Interviewer: What is the starting design, and how does it sit on its target?

The target is a DUF1150 family protein from Alphaproteobacteria: MNNAENLTKTHLALPLAYVRRVHSRDLPPQIEVPEGVTDLYAIHGEDGEPLALVGDRKMAFAVARQNDYTPVSVH

The starting design is a 76-residue minibinder: QRRYEVPAFIFVGPEDGDERYAVVMYTRRASPKKAESLLESIFRLALEEASSPSERERVRRNFREQREFIERWFRR

Predicted complex (target, then binder):
């Protein structure tokens, strides 16, 4: 039963990081967002821990990858 | 929504019109080592995007200010 369809991965599995677009009004008030910025990108770990909040989706993915996460976009 | 306890802000573009902002977010339970790693990643990416000596200096100054903030935040 363990033929070619039993795919065993030998690669290290990096933890996921969830990247979600966040409206600035949903941020805590102590976070001062520059005027005119309405959308930010939040990076969270698998347990929901907030990691970072960036203004560019491409940057969010790069930051996650540089920190050994596999970024996944969520909506 | 999730409550953020330690907002750290890094503005990474020109003073006018750039939408590239970076914030390191963490709670009191977050690892300071992870917070520093995220900040360093944002700093390196911001330097790659900087196109002038004045932009690079602003990015370096913001990085120093954020590191000082993180050090004060996690000091016990």
């Amino acid at each position: 039963m363990n033929n070619a369809e039993n795919l065993t991965k030998t690669h290290l599995a990096l933890p996921l990081a969830y990247v979600r677009r966040v409206h600035s009004r949903d941020l805590p008030p102590q976070i001062e967002v520059p005027e005119g910025v309405t959308d930010l990108y939040a990076i969270h770990g698998e347990d929901g821990e907030p990691l970072a909040l960036v203004g560019d989706r491409k940057m969010a993915f790069a930051v996650a990858r540089q920190n050994d996460y596999t970024p996944v976009s969520v909506h | 929504q999730r409550r953020y306890e330690v907002p750290a802000f890094i503005f990474v573009g020109p003073e006018d019109g750039d939408e590239r902002y970076a914030v390191v977010m963490y709670t009191r339970r977050a690892s300071p080592k992870k917070a520093e790693s995220l900040l360093e990643s944002i700093f390196r990416l911001a330097l790659e995007e900087a196109s002038s000596p004045s932009e690079r200096e602003r990015v370096r100054r913001n990085f120093r200010e954020q590191r000082e903030f993180i050090e004060r935040w996690f000091r016990r």

Designer: The binder's second strand pairs with a target strand, its Tyr21, Val23 and Met25 making backbone hydrogen bonds to target Gly55, Leu53 and Leu51. Its first helix lies against the target helix running through Met59 to Asn67, and its Tyr4 rests on target Pro28, Ile31 and Pro50. All structures and outcomes here come from computation, and no affinity has been measured.

Interviewer: Take F9I/R20Y/M25L. Binder Phe9 rests on target Ile31 and Glu32, Arg20 grazes Asp56, and Met25 covers Ile31, Pro50, Ala52 and Leu53.

Designer: The mutant comes out behind in the prediction, with no reliable placement on the target. Branched leucine may fit poorly where flexible methionine lay, but any of the mutations could be responsible.

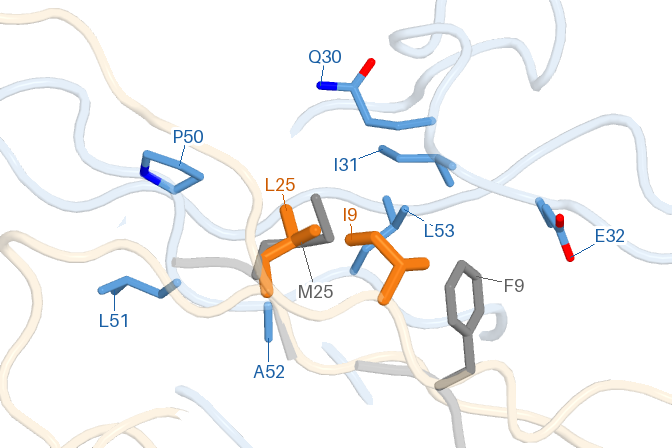
M25L and F9I near target Ile31, Glu32 and Pro50 to Leu53, with old side chains gray, new ones orange and target residues blue. Here and below, any dashes link polar atoms that lie close in one sampled model; the text goes by what most predictions agree on, which may be fewer bonds.

Interviewer: What about Y21F/V23A/K34R? Binder Tyr21 touches target Pro34 and Val37, Val23 touches Leu53, and Lys34 hydrogen-bonds to Tyr69.

Designer: This is predicted to boost binding and becomes the working design. Phe21 contacts target Pro34, Leu40 and Leu53, while the backbone pairing and the Tyr69 bond persist. Dropping the hydroxyl and trimming binder position 23 may let the ring settle into that greasy patch, though neither change is isolated.

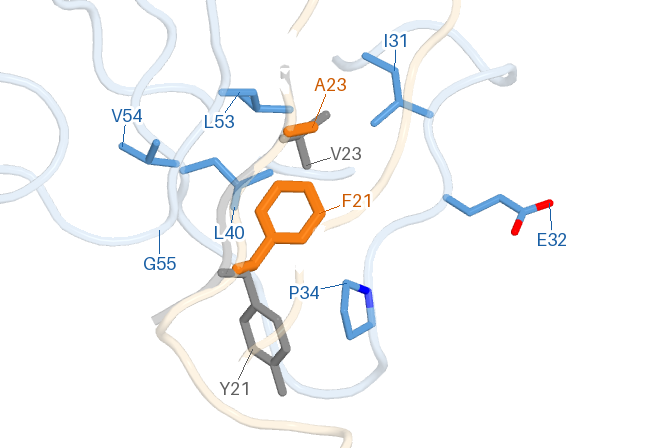
Y21F and V23A with target Pro34, Leu40, Leu53 and Gly55.

Interviewer: In D18E/A30S/L38M, binder Asp18 has no lasting contact, Ala30 brushes target Glu49, and Leu38 lies on Leu51 and Asn67.

Designer: The mutant is expected to be a stronger binder, and all three mutations carry forward. Ser30 hydrogen-bonds to target Glu49, Met38 also reaches Tyr69, and Glu18 stays free. The serine bond is a plausible contributor, although binder Thr27 loses its own bond to Glu49.

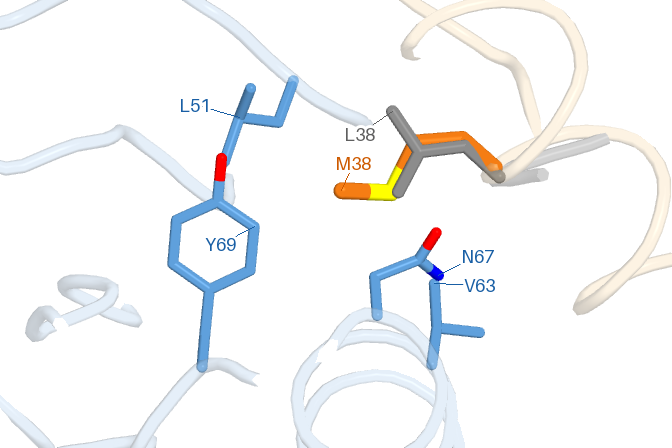
L38M among target Leu51, Val63, Asn67 and Tyr69.

Interviewer: R44E reverses a charge on the binder's helix, where Arg44 now has no stable contact.

Designer: Predicted binding is essentially unchanged, so Arg44 stays. Glutamate only grazes target Gln66, suggesting that charge matters little at this spot.

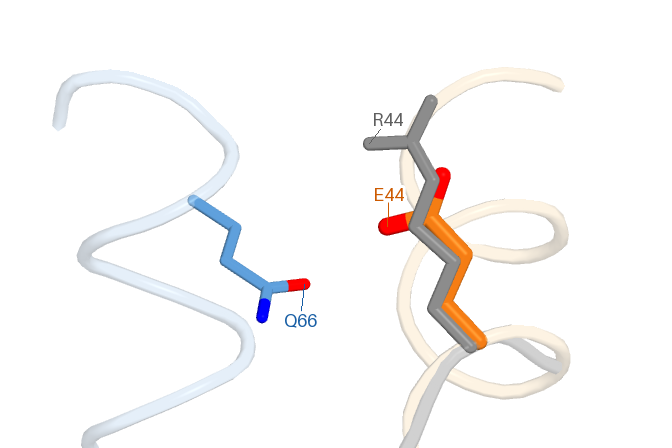
R44E beside target Gln66.

Interviewer: Consider R2Q/F21S/S41Q. Binder Arg2 is now free, Phe21 occupies its greasy patch, and Ser41 sits against target Val63, hydrogen-bonding to Gln66 and Asn67.

Designer: It falls far behind in the prediction, and no dependable complex emerges. Serine would leave the ring's space empty, and glutamine may crowd the target helix, but their effects cannot be separated.

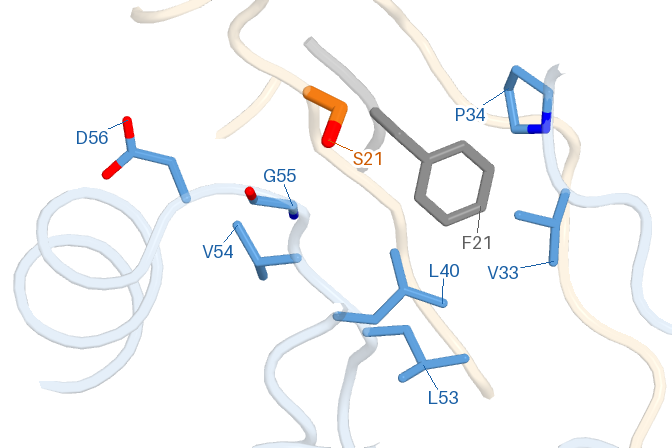
F21S with target Val33, Pro34, Leu40 and Leu53.

Interviewer: And I10Y/S30Q? Binder Ile10 touches target Pro34, and Ser30 bonds to Glu49.

Designer: The pair is predicted to diminish binding. Tyr10 finds no lasting contact, and Gln30 bonds to the backbone of target Pro50 instead. That new bond apparently does not make up for the two lost interactions.

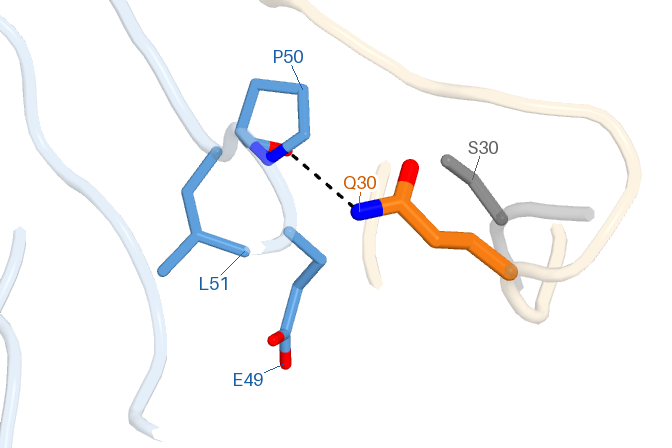
S30Q near target Glu49, Pro50 and Leu51.

Interviewer: R20V/F21E/S30A alters binder Arg20, now salt-bridged to target Asp56, along with the Phe21 ring and the Ser30 hydroxyl that meets Glu49.

Designer: Expect a much weaker binder, for which the prediction finds no convincing position. A carboxylate among nonpolar side chains is probably costly, and the other mutations remove the groups behind the salt bridge and hydrogen bond.

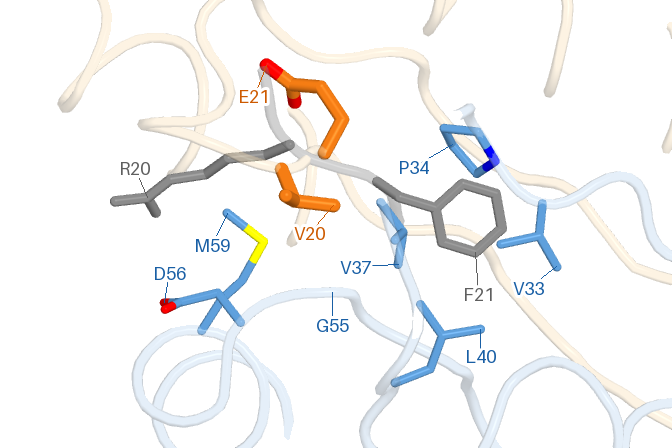
F21E and R20V near target Pro34, Leu40 and Asp56.

Interviewer: A46M/S51Q changes two binder residues that make no regular contact with the target.

Designer: It comes out ahead in the prediction and is the new working design. Met46 reaches target Met59, while Gln51 remains free. Extra nonpolar contact between the helices is the likelier explanation, though the mutations only appear together.

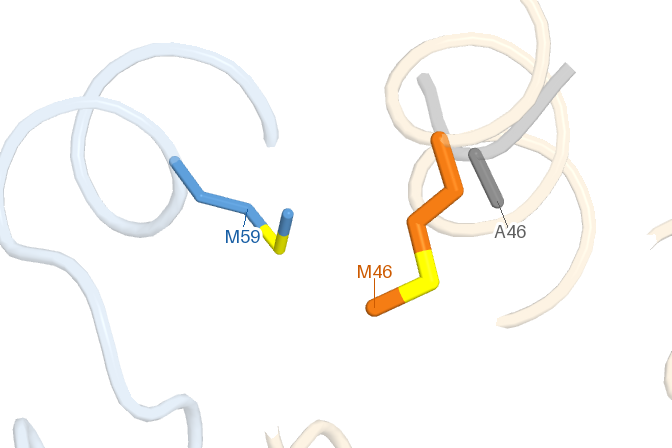
A46M beside target Met59.

Interviewer: How does S30G/S31Q fare? Binder Ser30 bonds to target Glu49, which Ser31 just brushes.

Designer: Binding is predicted to diminish. Neither new residue holds on to the target. The missing hydroxyl may account for it, and glycine could also loosen the loop.

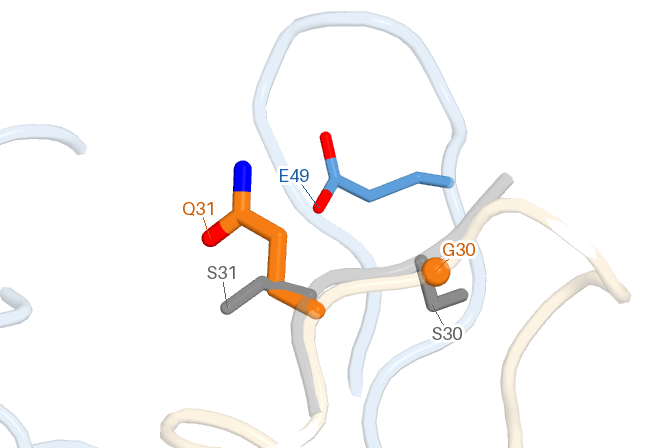
S30G and S31Q near target Glu49.

Interviewer: With M25K/S30V, binder Met25 starts on target Pro50, Ala52 and Leu53, and Ser30 on Glu49.

Designer: The mutant lands far behind in the prediction, without a trustworthy pose. Lysine would put a charge on a nonpolar surface, and valine has no side-chain donor for Glu49. Either could contribute.

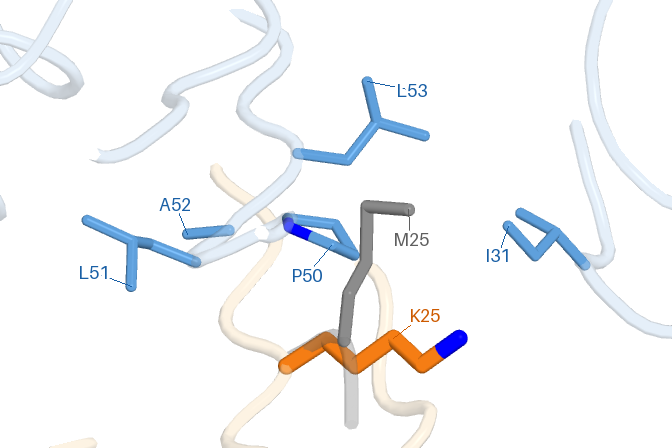
M25K with target Ile31 and Pro50 to Leu53.

Interviewer: What does R3M do? Binder Arg3 only skims target Gln30.

Designer: The prediction hardly moves, and arginine is retained. Met3 makes no persistent contact, so this position seems peripheral.

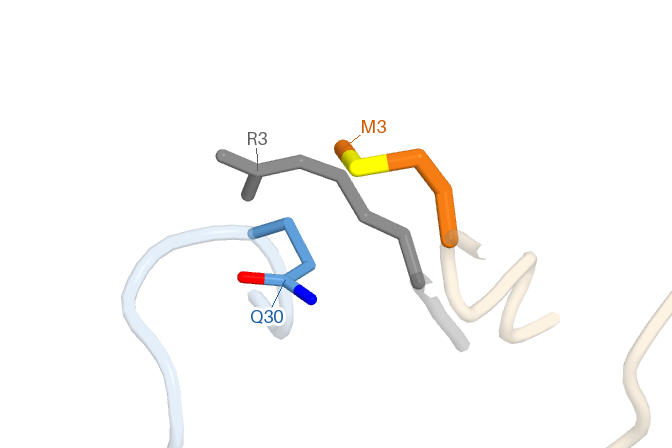
R3M near target Gln30.

Interviewer: Then F21V/S41Y/L45E. Binder Phe21 contacts target Pro34, Leu40 and Leu53, Ser41 bonds to Gln66 and Asn67, and Leu45 lies on Ala62, Val63 and Gln66.

Designer: This is predicted to diminish binding sharply, leaving no credible arrangement. Valine may underfill the ring's site, tyrosine may overfill serine's, and glutamate brings charge to a largely nonpolar contact. Their shares are unknown.

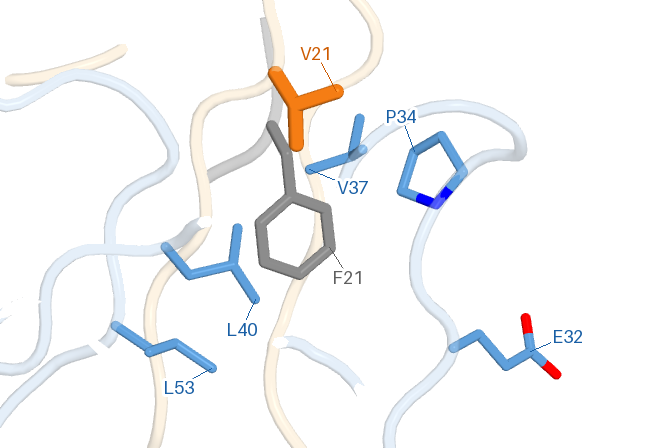
F21V with target Pro34, Val37, Leu40 and Leu53.

Interviewer: T27L changes a binder loop residue that only lightly meets target Pro50.

Designer: The mutant is expected to be a far weaker binder. Leu27 has no lasting contact, and the pose shifts: binder Val24 replaces Ala23 in pairing with target Leu53, and Tyr4 leaves Pro28 and Pro50. Threonine may help shape the loop that keeps the strand in register.

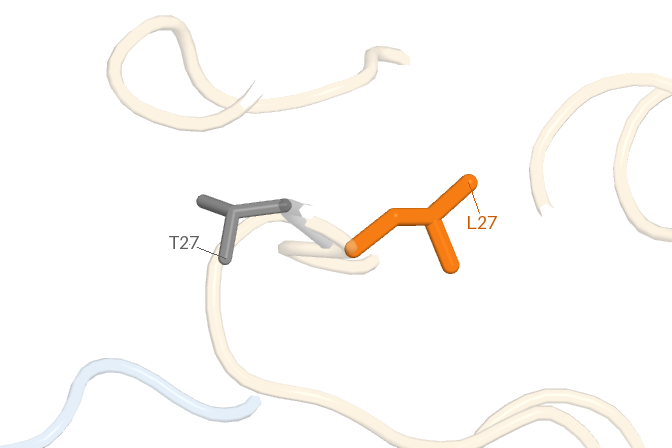
T27L, with the old binder laid onto the new pose and no target residue close enough to be drawn.

Interviewer: And A22G, where binder Ala22 rests on target Val54?

Designer: It comes out level in the prediction, so alanine stays. Gly22 only grazes target Leu53 and Val54, while binder Phe21 picks up Val54, perhaps compensating for the lost methyl.

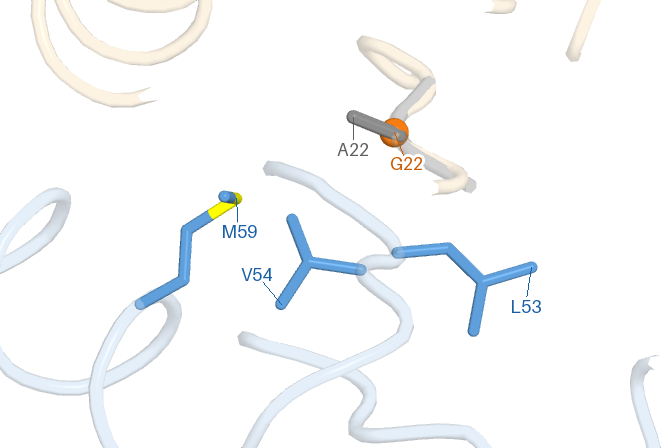
A22G near target Leu53, Val54 and Met59.

Interviewer: In E19F/A23M/S41L, binder Glu19 brushes target Pro34, Ala23 pairs with the Leu53 backbone, and Ser41 bonds to Gln66 and Asn67.

Designer: A much weaker binder is expected, and its placement is uncertain. Leucine cannot make serine's side-chain bonds, and methionine may crowd the paired strands. Glutamine, tyrosine and leucine at binder position 41 all accompany large predicted losses, though always alongside other mutations.

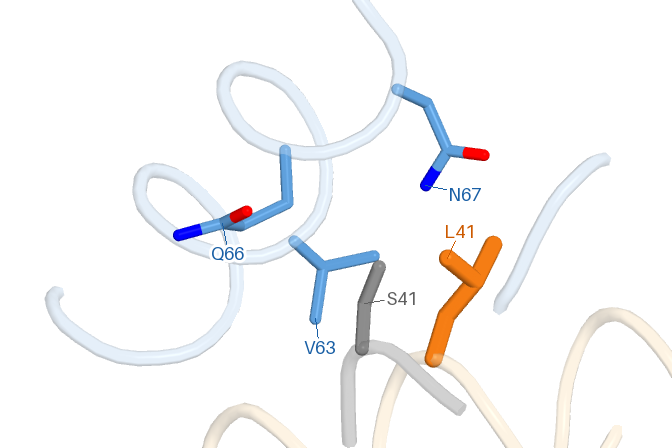
S41L against target Val63, Gln66 and Asn67.

Interviewer: M38L restores the binder's original leucine. Met38 touches target Leu51, Asn67 and Tyr69.

Designer: The reversal is predicted to boost binding and joins the working design. Leu38 keeps Leu51 and Asn67 but gives up Tyr69, so the contacts don't explain the gain. Leucine may simply fit more snugly, and the earlier improvement probably came from D18E or A30S.

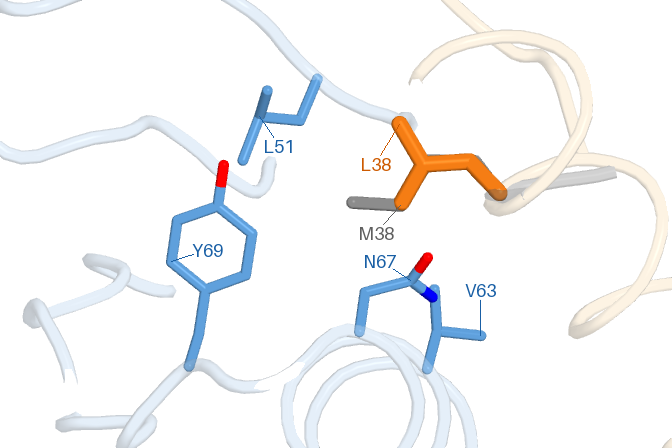
M38L among target Leu51, Val63, Asn67 and Tyr69.

Interviewer: What of F11L/L45N? Binder Phe11 has no regular contact, and Leu45 lies on target Met59 and Ala62.

Designer: Predicted binding stays about the same, and neither mutation is kept. Leu11 is free, while Asn45 still touches target Met59 and hydrogen-bonds to Gln66. That bond may offset the lost nonpolar contact.

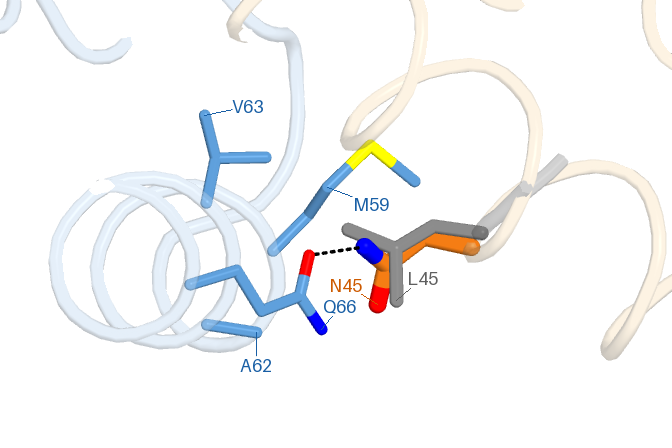
L45N with target Met59, Ala62, Val63 and Gln66.

Interviewer: Take A22D. Binder Ala22 now just grazes target Leu53 and Val54.

Designer: This one comes out behind in the prediction. Asp22 touches Val54 and hydrogen-bonds to the Gly55 backbone, but binder Tyr4, Ile10 and Met25 lose contact with target Ile31, Pro34 and Leu51, respectively. Since glycine is tolerated, the cost probably comes from fitting a larger, charged group here.

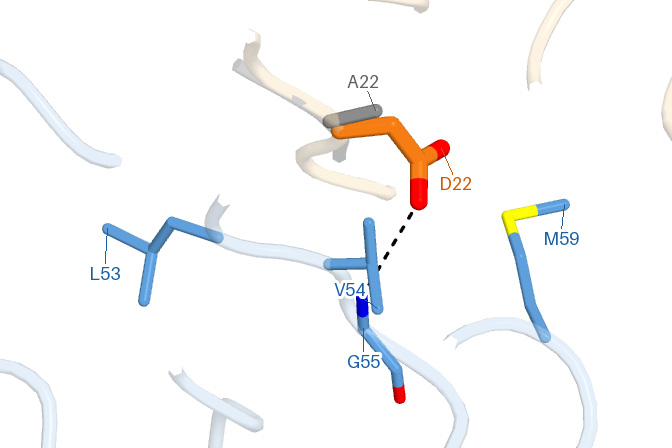
A22D near target Leu53, Val54, Gly55 and Met59.

Interviewer: Which design is best overall?

Designer: The working design after M38L, which carries D18E/Y21F/V23A/A30S/K34R/A46M/S51Q relative to the start. It comes out far ahead of the starting design in the prediction, with a confidently modelled interface. The contact from binder Met46 to target Met59 is not evident in this final model, so its role remains uncertain.

Its sequence is: QRRYEVPAFIFVGPEDGEERFAAVMYTRRSSPKRAESLLESIFRLMLEEAQSPSERERVRRNFREQREFIERWFRR

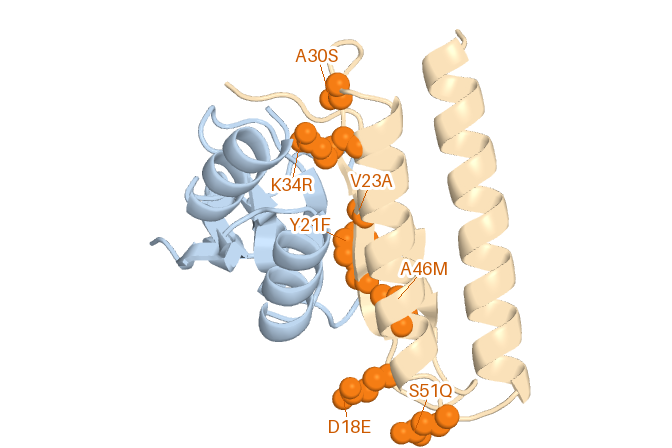
The whole final complex, with the target pale blue, the binder pale orange and side chains that differ from the start as orange spheres.

Interviewer: So what does this target want from a binder?

Designer: The predictions favor a strand paired in register with target Leu51, Leu53 and Gly55. On that strand, they favor phenylalanine at binder position 21 against target Val33, Pro34, Leu40 and Leu53, small residues at 22 and 23, and methionine at 25 over Pro50 to Leu53. Binder Tyr4 and Ile10 extend the packing onto the target's loops, Thr27 appears to preserve the register, and Ser30 supplies a short donor for target Glu49.

Along the binder's helix, they favor small polar Ser37 and Ser41 facing target Asn67, with Ser41 also reaching Gln66, and leucine over methionine at 38. Position 45 accepts leucine or asparagine beside target Met59.

The predictions argue against aspartate at binder position 22 and leucine at 27. Less certainly, because these changes come in combinations, they also disfavor losing the ring at 21, placing charge at 21 or 25, replacing Ser30, and adding bulk at 41.